Target, nitrogen regulatory protein P-II from Alphaproteobacteria: MIETVTRKRIEILADTALLTRVTDAIERADITGWSVTPVLSGKGSDGHWREERVMGTDKVIVLTIAAEDKAMALAEDLAPVLTKYGFILSMWDVQVIRGERF

Starting nanobody, numbered sequentially along the chain: QVQLQESGGGLVQAGGSLRLSCAASGITSSPTVYAWYRQTPGKQRERIAIIYDSGIILYVDSVKGRFTISRDDAKNTMYLQMNSLIPEDTAVYYCNLWELGDDPDDQFWGRGTQVTVSS

Nothing here is measured: structures and outcomes alike are computed predictions.

## Variant 1: L58->F

Binder L58, in CDR2, rests against target A29, D69 and K70. Once L58->F is introduced, the nanobody is predicted to become a tighter binder, and this variant is now the incumbent. The ring keeps those neighbours and reaches target A73, while binder Y52 gains hydrogen bonds to the backbone of target R28 and A29. The larger side chain probably fills this patch better.

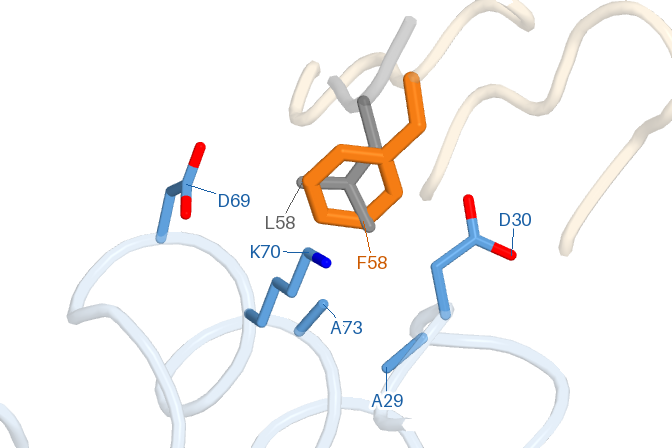
L58->F, with the old side chain gray, the new one orange, and target A29, D30, D69, K70 and A73 blue. These views use one predicted model apiece and draw its polar contacts as dashes; a bond that most other predictions lack is treated as absent in the text.

## Variant 2: D53->K

Binder D53, in CDR2, hydrogen-bonds through its backbone to target E76, with their negative charges close together. The binder with D53->K is expected to bind less avidly than the incumbent. The backbone bond stays, but no salt bridge forms, and binder P31 loses target P80. That shift in CDR1 may outweigh the relief of repulsion.

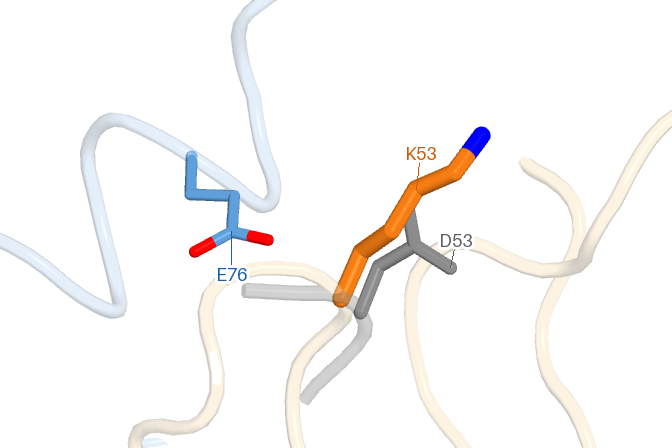
D53->K beside target E76.

## Variant 3: P31->Q

Binder P31, in CDR1, lies against target P80. As a variant of the incumbent, P31->Q is predicted to be a far weaker binder. No reliable bound arrangement emerges, so there are no contacts to interpret. Proline's rigidity may matter to the loop in this background.

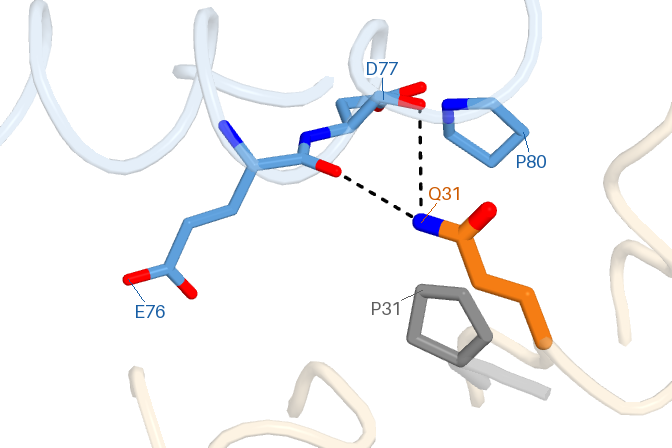
P31->Q near target E76, D77 and P80.

## Variant 4: P31->Q + D53->K

The binder residues touching target P80 and E76 now change together. With P31->Q + D53->K, predicted binding improves, and both mutations join the incumbent. Q31 still meets P80, and K53 keeps the backbone bond to E76. These contacts do not explain why individually harmful mutations help as a pair; perhaps the neighbouring loops accommodate each other.

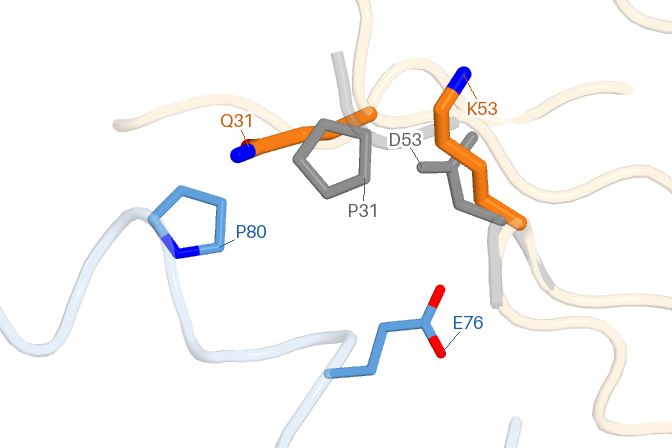
P31->Q + D53->K with target E76 and P80.

## Variant 5: K53->D + F58->L

Binder K53 bonds to target E76, and binder F58 covers target A29, D69, K70 and A73. Once both revert, the nanobody becomes a much weaker binder in the prediction. L58 keeps the same neighbours, but D53 has no stable contact, binder Y52 loses its bonds to the target backbone, and framework R47 loses its salt bridge to target D30. Neither reversion is isolated, although Q31 alongside D53 also fares badly in variant 3.

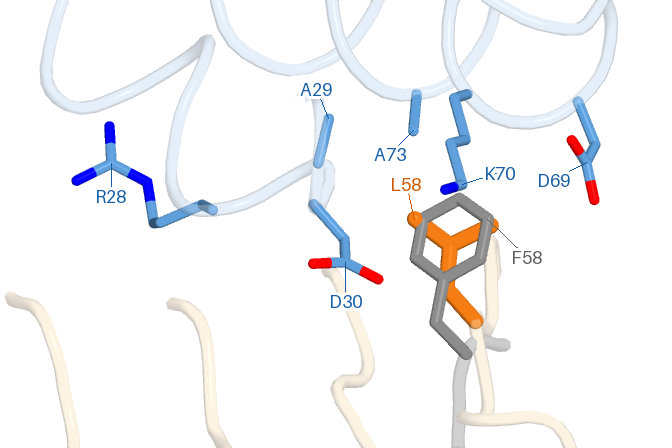
F58->L among target R28, A29, D30, D69, K70 and A73.

## Variant 6: Y52->W

Binder Y52, in CDR2, touches target A73 and E76 and hydrogen-bonds to the backbone of target R28 and A29. The binder with Y52->W is expected to bind less avidly than the incumbent. Tryptophan touches the same residues without the hydrogen bonds, suggesting that bulk cannot replace tyrosine's hydroxyl.

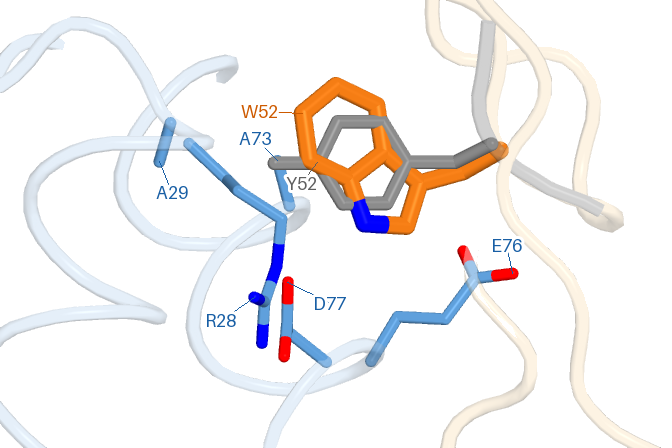
Y52->W among target R28, A29, A73, E76 and D77.

## Variant 7: D102->P

Binder D102, in CDR3, sits against target K84 and Y85, forming a salt bridge with the lysine. D102->P is modelled as an equally effective binder, so the incumbent stays. Proline contacts target P80, V81, K84 and Y85, while binder Q31 loses P80. Added nonpolar contact may offset what is lost.

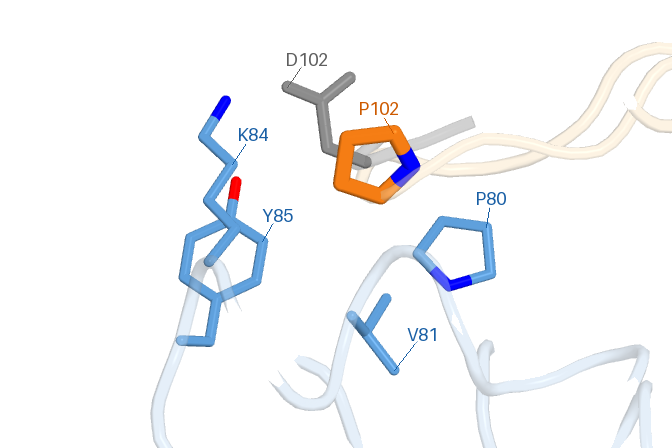
D102->P beside target P80, V81, K84 and Y85.

## Variant 8: D105->A

Binder D105, in CDR3, forms salt bridges with target R21 and R28 and lies near target D24 and D77. With D105->A, computed binding improves, and the mutation is carried forward. Alanine still touches R21, which now hydrogen-bonds to the backbone of binder L100 and D102 and contacts binder D103. Removing a charge near the target's acids plausibly lets the loop settle around R21, repaying the lost salt bridges.

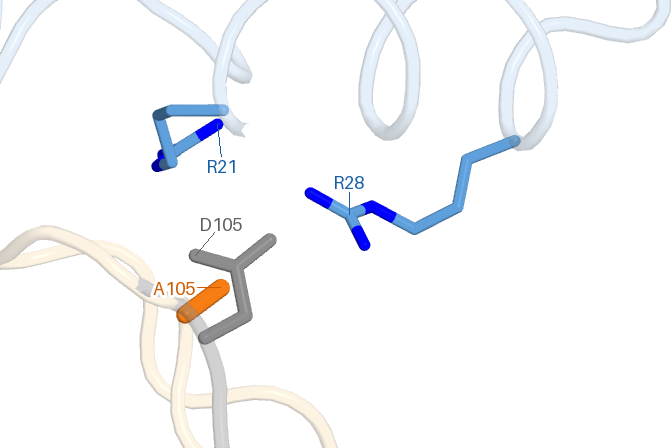
D105->A with target R21 and R28.

## Variant 9: Y52->S

In the incumbent, binder Y52 bonds to the backbone of target R28 and leans on target A73 and E76. Once Y52->S is introduced, the nanobody is predicted to become a far weaker binder. It finds no convincing placement on the target. Serine has a hydroxyl, but is probably too short to deliver it or fill the ring's space.

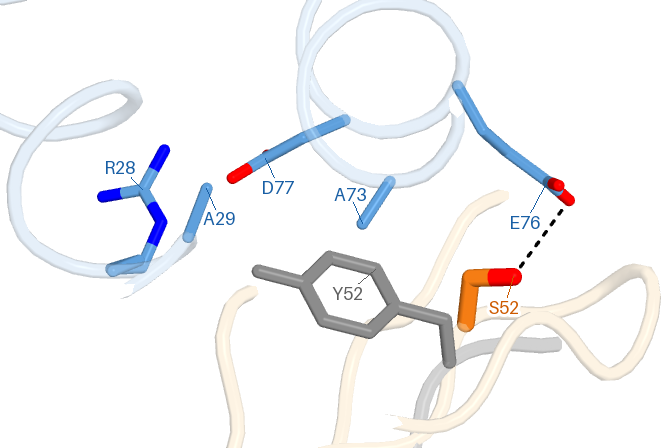
Y52->S with target R28, A29, A73, E76 and D77.

## Variant 10: Y52->A

The same binder tyrosine, between target R28, A73 and E76, becomes alanine. The binder with Y52->A is expected to bind much less avidly than the incumbent. Again the bound arrangement is uncertain. Together, the substitutions here suggest that both ring and hydroxyl matter.

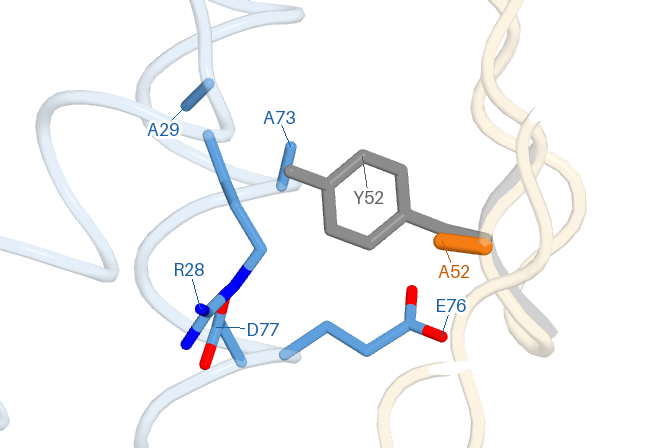
Y52->A laid onto the earlier design's pose, with target R28, A29, A73, E76 and D77.

## Variant 11: D102->N

Binder D102 now has a backbone hydrogen bond to target R21, a salt bridge to target K84 and a hydrogen bond to target Y85. As a variant of the incumbent, D102->N is predicted to bind equally well and is not adopted. Asparagine keeps the R21 bond and hydrogen-bonds to K84, so the charge seems dispensable.

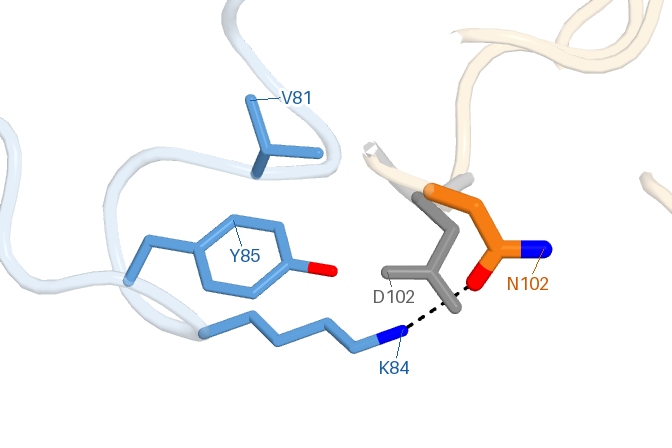
D102->N near target V81, K84 and Y85.

## Variant 12: D102->E

The binder aspartate that meets target R21, K84 and Y85 is lengthened by a methylene. With D102->E, modelled binding holds steady, and the incumbent stands. Glutamate retains the R21 bond and K84 salt bridge but not the Y85 bond, which apparently contributes little.

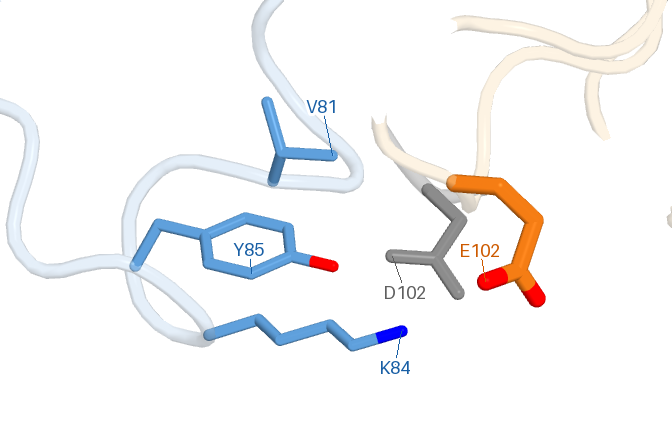
D102->E near target V81, K84 and Y85.

## Variant 13: F58->Y + G101->S

Binder F58 sits among target A29, D69, K70 and A73, while G101 in CDR3 grazes target P80, V81 and K84. Once F58->Y + G101->S is introduced, the nanobody is predicted to become a far weaker binder. Y58 holds no lasting contact, and S101 only brushes P80 and K84. The salt bridges from binder R47 and D102 disappear, as does the bond to target Y85. The ring's new hydroxyl may fit poorly, or CDR3 may need glycine's flexibility; this variant cannot separate the two.

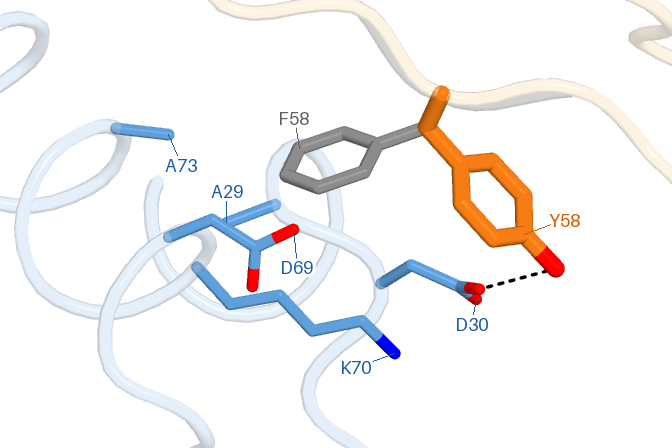
F58->Y among target A29, D30, D69, K70 and A73.

## Variant 14: Q107->E

Binder Q107, in CDR3, has no persistent contact with the target. The binder with Q107->E is expected to bind about as avidly as the incumbent, which is retained. Glutamate finds no partner either, and is probably too distant for its charge to matter.

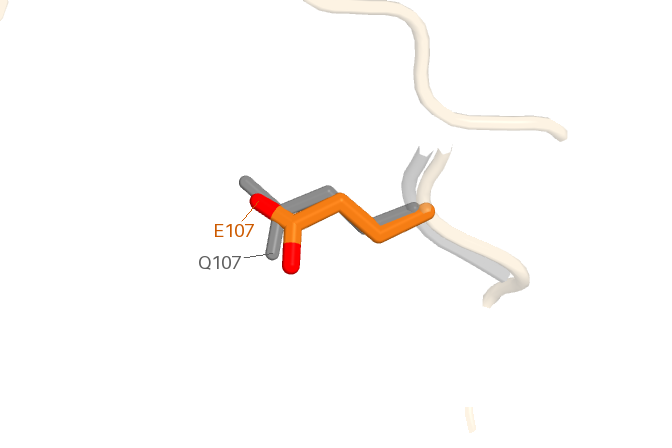
Q107->E, with no target residue close enough to draw.

## Variant 15: L100->V + P104->V

In CDR3, L100 touches target D77 and bonds through its backbone to target R21, which binder P104 just skims. As a variant of the incumbent, L100->V + P104->V is computed to be a weaker binder. The valines preserve those contacts, but binder D103 shifts from target R21 to Y85, binder D102 loses its Y85 bond, and binder F58 loses target A29. A change in loop shape may be responsible, though neither mutation can be singled out.

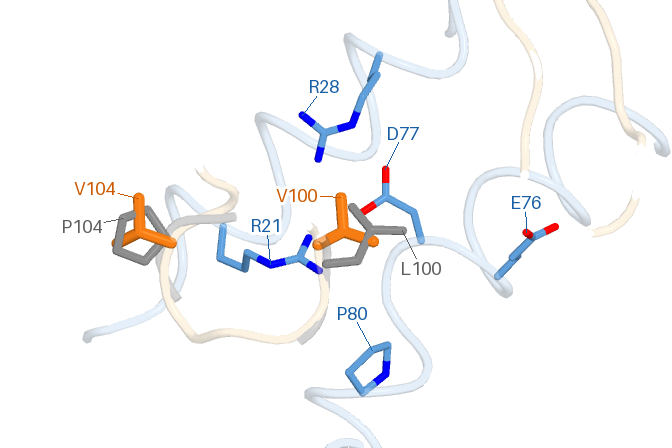
L100->V + P104->V with target R21, R28, E76, D77 and P80.

## Variant 16: D102->S

Binder D102, the partner of target R21, K84 and Y85, becomes small and neutral. With D102->S, predicted binding holds steady, leaving the incumbent in place. Serine keeps only the backbone bond to R21, while binder D103 picks up contact with Y85. As with the other substitutions here, the side chain seems to matter little.

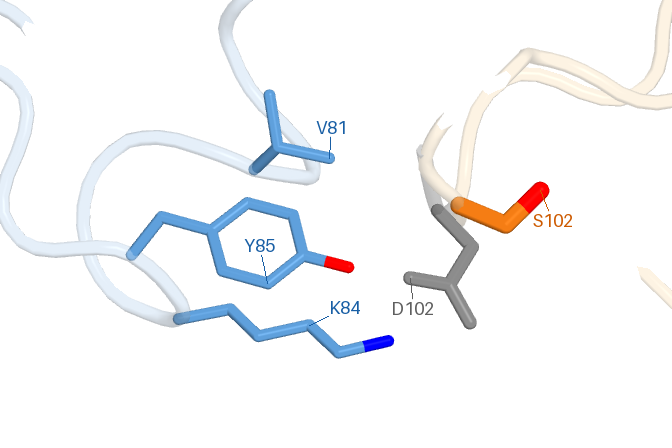
D102->S near target V81, K84 and Y85.

## Variant 17: L100->R + D102->N

Binder L100 contacts target D77, binder D102 engages target K84 and Y85, and both backbones bond to target R21. Once L100->R + D102->N is introduced, the nanobody is predicted to become a much weaker binder. R100 forms a salt bridge with D77 and reaches target P80 and V81, but lies near the positive charge of target R28. The backbone bonds to R21 vanish, and N102 disengages. Since D102->N alone is tolerated, the arginine is the likely cause, at least in this pairing, perhaps through repulsion and displacement of the loop.

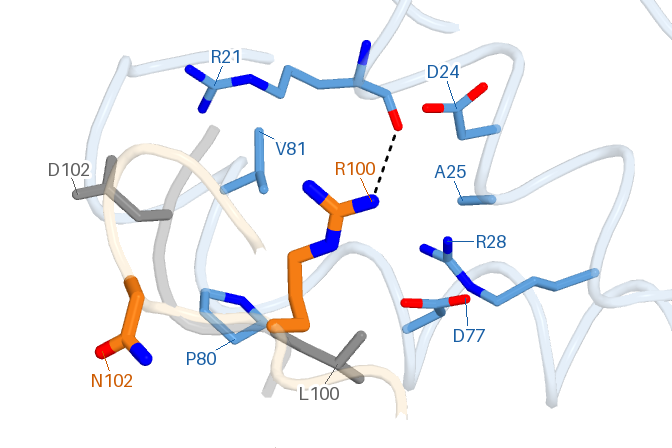
L100->R + D102->N with target R21, R28, D77, P80 and V81.

## The final design and what the predictions favor

The best design is variant 8, which carries P31->Q + D53->K + L58->F + D105->A and is predicted to bind far better than the starting nanobody, with a confidently modelled interface.

Final sequence: QVQLQESGGGLVQAGGSLRLSCAASGITSSQTVYAWYRQTPGKQRERIAIIYKSGIIFYVDSVKGRFTISRDDAKNTMYLQMNSLIPEDTAVYYCNLWELGDDPADQFWGRGTQVTVSS

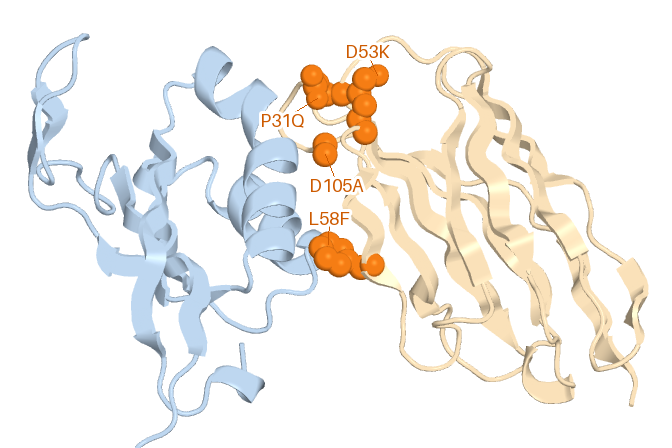
The whole final complex, with the target pale blue, the binder pale orange, and side chains that differ from the start as orange spheres.

On this mostly helical site, the predictions favor aromatic anchors in CDR2. Binder position 52 prefers tyrosine, with its ring against target A73 and E76 and its hydroxyl at the backbone of target R28. Position 58 prefers phenylalanine against target A29, D69, K70 and A73. Binder Q31 and K53, at target P80 and E76, are favored only as a pair. Binder R47, S54, I56 and W98 also line the interface, but no variant tests them.

In CDR3, the predictions favor a backbone that can hydrogen-bond to target R21, with leucine at 100 and a small, uncharged residue at 105. Position 102 accepts acidic, neutral polar or proline side chains, and 107 tolerates glutamate.

The predictions argue against shrinking or enlarging binder Y52, and against the pairs F58->Y + G101->S and L100->V + P104->V. They also disfavor aspartate at 105 and probably arginine at 100. Target R21, D24, R28 and D77 mix positive and negative charges, so a side chain that gains a salt bridge there can meet a like charge as well.